# A minibinder against a HEPN domain protein

The starting design is a 90-residue helical minibinder that rests on its target mainly through its second, third and fourth helices. The target is the pEK499-p136 HEPN domain-containing protein from Labilibaculum filiforme.

Target sequence: MQHDFEDHEIKFHTHQLYYNSIFISLYSFLEKKMNQLCKLAEKENILKLNDLNGNGVIKYYNYITKVLLIDLNTVEDEWELIKKYNKLRNQLVHSPVNTIDNKNSNLITIFKSIANLNYKERENSFTFEIADKQLLLDFKKAINSFLHEVFYERIKH

Starting design: MSEELEKLLEELLARLREKVAENDDDDDDDDDDEQMERLFNVVDDFVDEKVEPEQANIVYQLAVLLVFAIDDDDLEEVRAKFREIYKERQ

Co-folded model of the target and the binder:
Amino acid sequence: MQHDFEDHEIKFHTHQLYYNSIFISLYSFLEKKMNQLCKLAEKENILKLNDLNGNGVIKYYNYITKVLLIDLNTVEDEWELIKKYNKLRNQLVHSPVNTIDNKNSNLITIFKSIANLNYKERENSFTFEIADKQLLLDFKKAINSFLHEVFYERIKH
Amino acid sequence: MSEELEKLLEELLARLREKVAENDDDDDDDDDDEQMERLFNVVDDFVDEKVEPEQANIVYQLAVLLVFAIDDDDLEEVRAKFREIYKERQ
Repeated sequence: MQHDFEDHEIKFHTHQLYYNSIFISLYSFLEKKMNQLCKLAEKENILKLNDLNGNGVIKYYNYITKVLLIDLNTVEDEWELIKKYNKLRNQLVHSPVNTIDNKNSNLITIFKSIANLNYKERENSFTFEIADKQLLLDFKKAINSFLHEVFYERIKH
Repeated sequence: MSEELEKLLEELLARLREKVAENDDDDDDDDDDEQMERLFNVVDDFVDEKVEPEQANIVYQLAVLLVFAIDDDDLEEVRAKFREIYKERQ
């Protein structure tokens, strides 16, 4: 009984790390592709990507839409979802126990809105996990649709 | 950089700072993305009101630099950086 309980906890943590790793890889792929597009296109502009502080999809999105003037309205839903995944990625990297302080009501609301994200709300804490492969499939679909439109609109210009 | 563009820069920065001050009083839990969106709405309004179409692209590039730096206390360094960028890469 004690041995079985410990074995279950080890398998649970291994499974969670596996899905987290896939999520972070998908996020890194998106980030790299957006960065590559910005770098290819920046020679046409006075402001270069590296003139802006920071890194990440928020920076690249604003560069794409405001400096390159690429209209991404057709993938607005995908972008809204990617912004939520940005918040999730930041927590996975910076929160070793997948816990959000219950004072952070805005972030908790965002996490509750992420389809197929498991969470448990307690009096003093909010915990979350990627336990359903469907979240990863949803993310991959959003990435594919978003990047397809970004590159299509870039080619037209 | 032309005197006209400098004047536009000063006015835009003033509007952005005013918008930041309004939001600090109302809500300090806002997502950085929502704050940036509100600031870019200010930029859109400013361009529509004050900026000729042929200058819009350069003003938007200036605006992006300012919005990403609006929380920095060294906004004079940001202005100096933009002047160097404009002079060097035009």

Binder helix 3 lies across target L47, L52 and V67. Helix 2 meets target I58, N62 and K66, while helix 4 reaches target I46 and D51. Residues belong to the binder unless marked as the target's. All structures and binding effects here are computed predictions, with no experimental measurements behind them.

## Helix 3 and its flanks

In the starting design, D29 grazes target N106, F68 rests against target L52, K59 and N62, and K81 hydrogen-bonds to the backbone of target D51. Is the D29S, F68N, K81A variant expected to bind worse?

Yes, far worse. No reliable pose emerges. Losing both the aromatic packing and the hydrogen bond may be responsible.

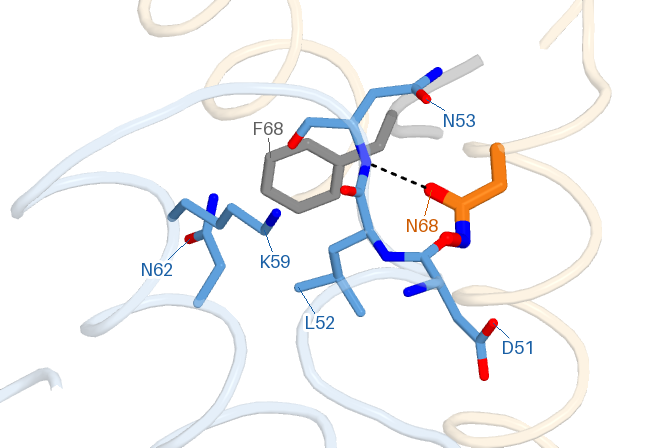
F68N near target L52, K59 and N62, with the old side chain gray, the new one orange and target residues blue. The close-ups each come from a single predicted structure, whose polar contacts are dashed; the text counts only contacts that most of the models share.

L9 and D26 have no lasting target contact, while Q61 hydrogen-bonds to target N45 and the backbone of target I46 and L47. What is the predicted outcome of L9V, D26N and Q61H?

An improvement, and this becomes the running best. H61 lies against target I46 and L47, and E37 gains a salt bridge to target K66. Since V9 and N26 make no steady contact, the histidine is the likeliest contributor, though it is not tested alone.

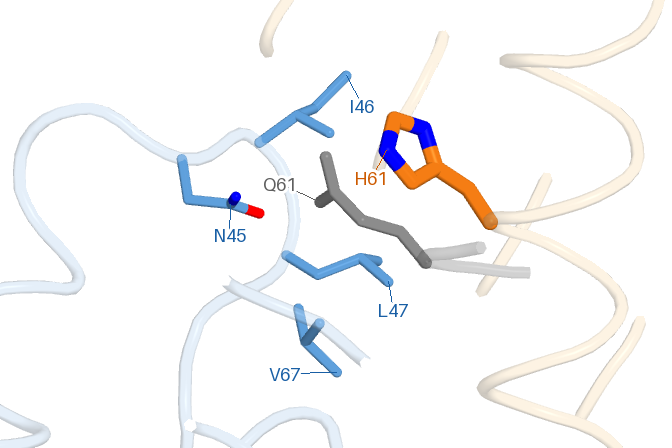
Q61H beside target N45, I46, L47 and V67.

D31 now has no steady partner, and I85 sits against target I46, L47 and D51. What would D31L and I85L be expected to do to binding?

Probably weaken it, so neither is kept. L31 reaches target I58 and K59, but the pose shifts and L85 only skims the old partners of I85. The greasy loop residue may draw the binder out of position.

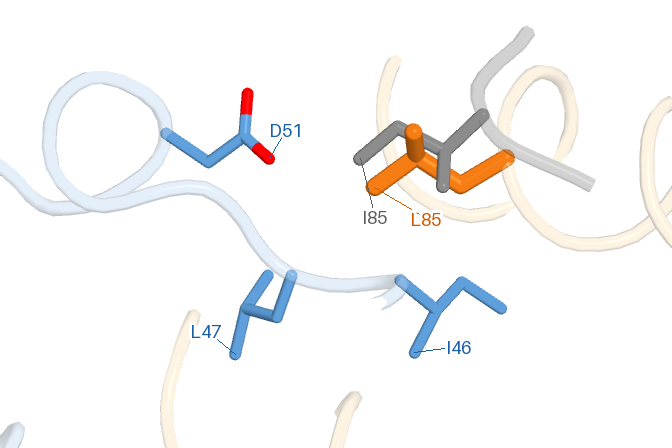
I85L beside target I46, L47 and D51.

M36 touches target N62, H61 meets target I46 and L47, and F68 covers target L52 and K59. Do M36L, H61Y and F68A weaken or strengthen the modelled grip?

They weaken it greatly. The binder shifts, with L36 moving to target N53, Y61 hydrogen-bonding to target N45, and A68 making little contact. The larger ring at 61 may disturb the seating of helix 3, but the three effects cannot be separated.

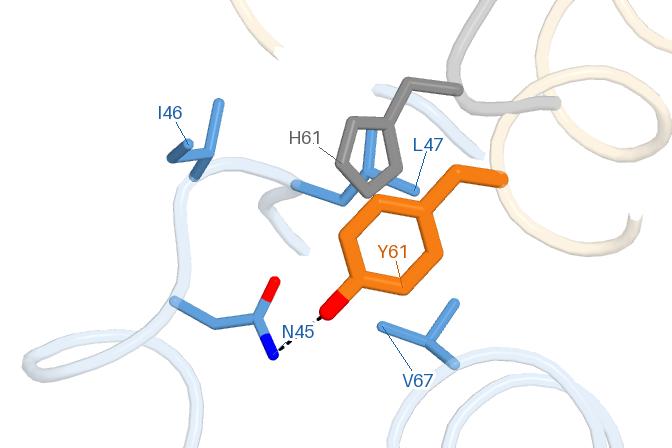
H61Y among target N45, I46, L47 and V67.

With M36 on target N62, and both H61 and I85 on target I46 and L47, is the M36L, H61M, I85T variant predicted to bind worse than the running best?

Yes, much worse. It has no dependable pose. A flexible methionine and a smaller, polar threonine may cover this hydrophobic patch poorly.

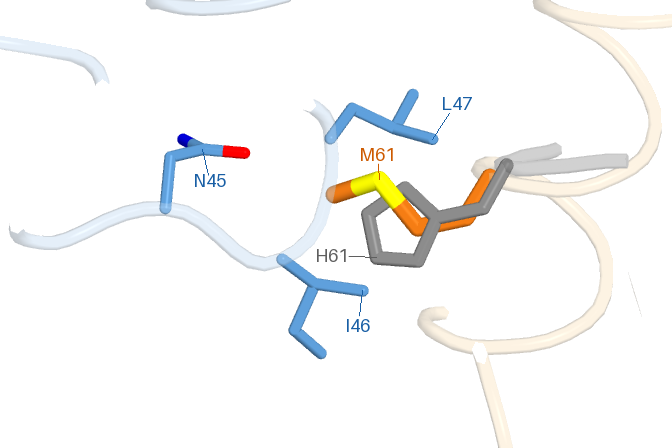
H61M near target N45, I46 and L47.

## Helix 2 and the target loop around N53

M36 still touches target N62, and F68 still covers target L52 and K59. Is the M36E, F68Q variant expected to bind worse?

No, better, and it becomes the running best. In a shifted pose, E36 hydrogen-bonds to target N62, while Q68 touches target L52 and bonds to the backbone of target N53. E34 and E37 form salt bridges with target K87 and K83, respectively. These polar pairings plausibly outweigh the bonds lost at target K66.

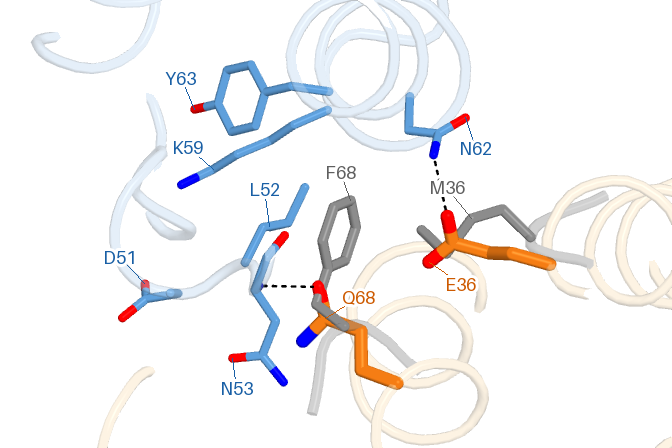
F68Q and M36E with target L52, N53, K59 and N62.

E34 pairs with target K87, E36 bonds to target N62, and K81 brushes target D51. What is the computed outcome of E34H, E36Y and K81E?

A large reduction in predicted binding. Y36 lies against target N62 and K66, but H34 and E81 find no steady partner, and E37 loses its bridge to target K83. Removing acids from helix 2 probably spoils its match to the target's lysines.

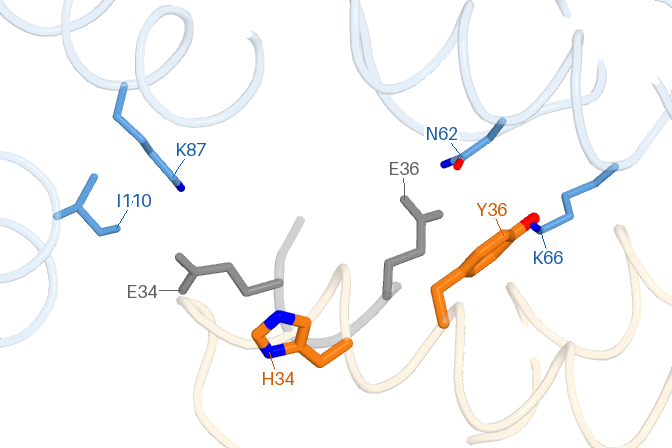
E36Y and E34H with target N62, K66 and K87.

E34 bridges to target K87, F40 leans on target N62 and K66, and Q68 contacts target L52 and N53. What would E34D, F40Y and Q68K be expected to do to binding?

Probably strengthen it, and all three join the running best. D34 keeps the salt bridge, Y40 keeps the ring's partners, and K68 lies along target D51 and L52. E36 now hydrogen-bonds to target N53. Lysine may suit the nearby target acid, although no salt bridge appears there and no single mutation can take the credit.

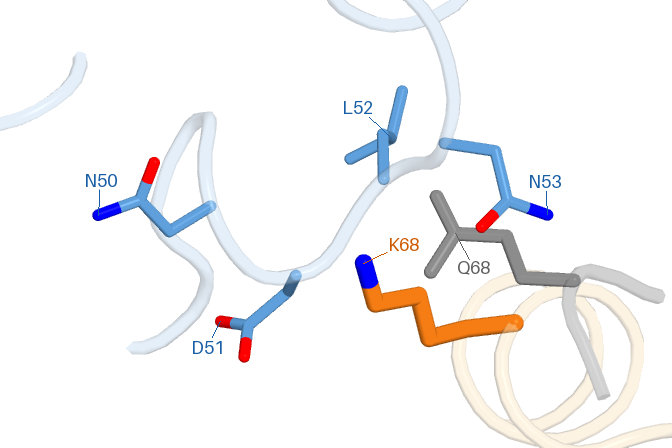
Q68K beside target N50, D51, L52 and N53.

## The rim and the acidic loop

Y60 rests on target K66 and L69, whereas E54 and D71 have no regular partners. Do E54S, Y60K and D71M weaken or strengthen the predicted grip?

Neither: it is essentially unchanged, and the running best stays. K60 still touches target L69, and M71 meets target N53 as E36 lets go of it. The ring at 60 seems dispensable, unless gains and losses cancel.

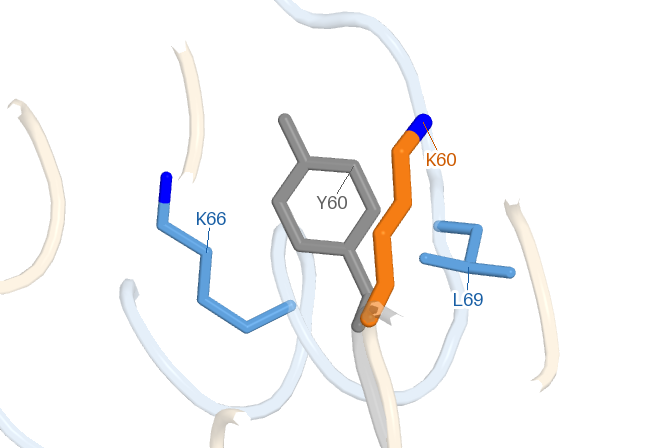
Y60K beside target K66 and L69.

D31 now forms a salt bridge with target K87, D33 touches target I58, and Y40 spans target N62 and K66. Is the D31E, D33E, Y40M variant predicted to bind worse than the running best?

Yes, it is worse. The longer acids keep their partners, but M40 retains only target K66, and V64 loses contact with that lysine. The missing ring is a plausible cause.

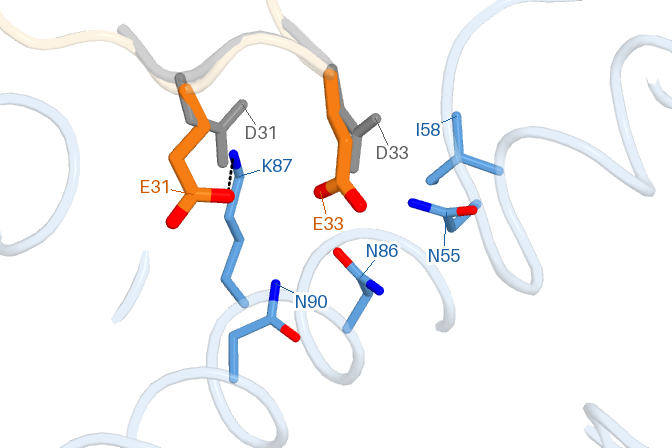
D33E and D31E with target I58, N86, K87 and N90.

With D31 paired to target K87, E36 bonded to target N53, and Y40 on target N62 and K66, is the D31Q, E36S, Y40N variant expected to bind worse?

Yes, far worse. Q31 merely grazes target N90, S36 scarcely reaches target N53, and N40 touches only target K66. The losses of charge pairing, hydrogen bonding and ring packing probably add up.

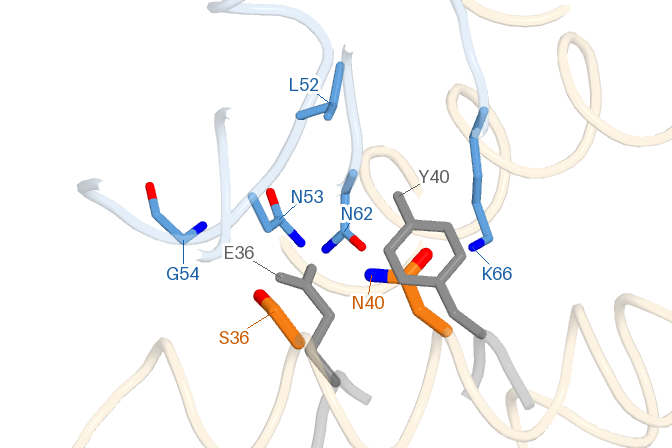
Y40N and E36S with target N53, N62 and K66.

## The face of helices 3 and 4

K68 lies along target D51 and L52, and V78 has no steady target contact. What is the predicted binding outcome of K68I and V78I?

A reduction. I68 keeps the same partners and I78 gains none, while L65 loses target D51 and E36 loses its packing against target N53. A branched side chain may fit awkwardly at 68, but the contacts do not settle the cause.

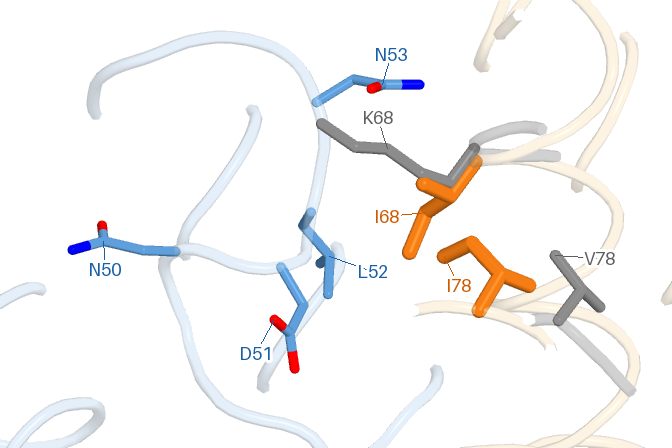
K68I and V78I, shown with target N50, D51, L52 and N53.

H61 touches target L47 and hydrogen-bonds to the backbone of target V67, while V64 nestles among target L47, L52, K66 and V67. What would H61Y and V64R be expected to do to binding?

Probably weaken it severely. The variant cannot be placed with confidence. A long, charged arginine likely fits badly in this largely hydrophobic site, and tyrosine at 61 may add to the crowding.

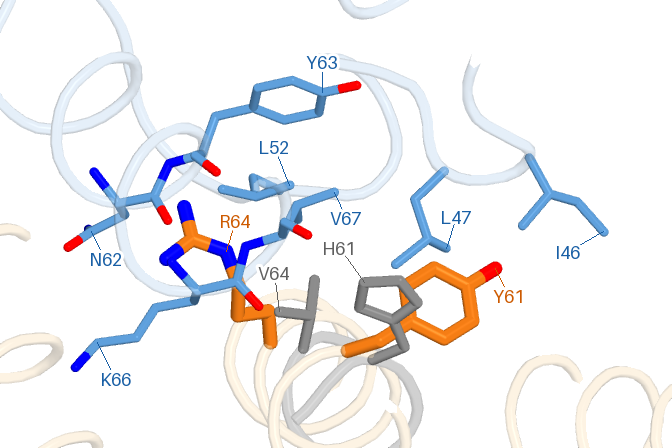
H61Y and V64R laid onto the earlier design's pose, with target L47, L52, K66 and V67.

N57 touches target L69, and K68 meets target D51 and L52. Do N57K and K68A weaken or strengthen the modelled grip?

Neither to any clear degree, and they are not kept. K57 stays on target L69, the backbone of A68 hydrogen-bonds to target N53, and E36 returns to target N62. These adjustments may make up for the shorter side chain at 68.

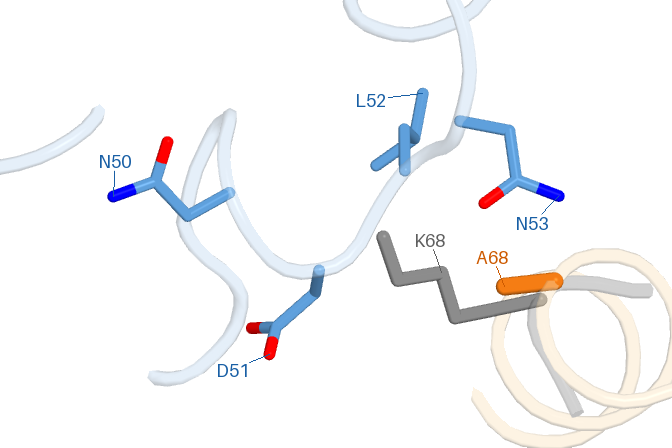
K68A beside target N50, D51, L52 and N53.

D71 lacks a steady partner, and I85 rests on target I46 and L47. Is the D71M, I85L variant predicted to bind worse than the running best?

No, it is about equivalent, so the running best stands. L85 keeps both partners, and M71 again touches target N53 as E36 loses it. Leucine appears tolerable at 85, which suggests that D31L caused the earlier decline, though that was in a different background.

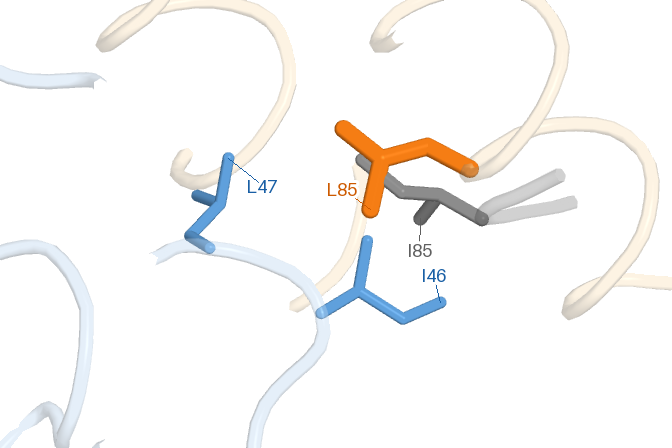
I85L against target I46 and L47.

## The whole interface

The overall best design carries L9V, D26N, E34D, M36E, F40Y, Q61H and F68K relative to the start. It is predicted to bind far better than the starting design, and its interface is modelled with confidence.

Final design: MSEELEKLVEELLARLREKVAENDDNDDDDDDDDQEERLYNVVDDFVDEKVEPEQANIVYHLAVLLVKAIDDDDLEEVRAKFREIYKERQ

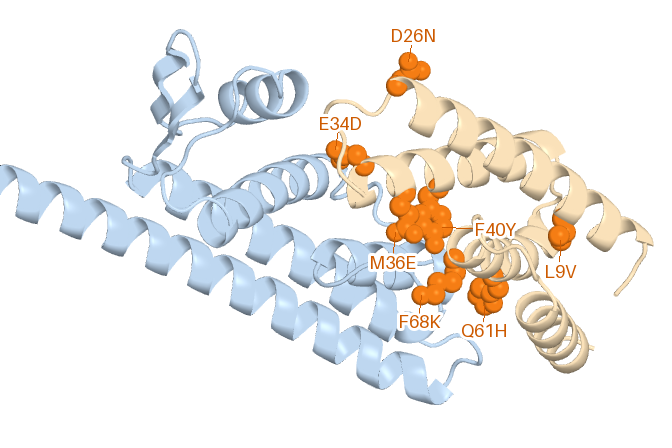
The final complex, with the target pale blue, the binder pale orange and side chains that differ from the start as orange spheres.

What does this target want from a binder? Every variant combines mutations, so the preferences at single positions are inferences.

At the centre, the predictions favor compact hydrophobic packing around target L47, supplied by V64, L65 and isoleucine or leucine at 85. Histidine at 61 adds both packing and a hydrogen bond to the backbone of target V67.

Along helix 2 and the loop before it, they favor acids at 31, 34 and 37 facing target K87 and K83, a glutamate at 36 that can reach target N53 or N62, and an aromatic ring at 40 across target N62 and K66. Position 68 is more permissive: glutamine and lysine appear in improved variants, and alanine is tolerated in the final background alongside N57K. Positions 57, 60 and 71 also seem to accept change.

The predictions argue against a bulky charge at 64, tyrosine or methionine at 61, removing the ring at 40, and neutralizing the acids that face the target's lysines.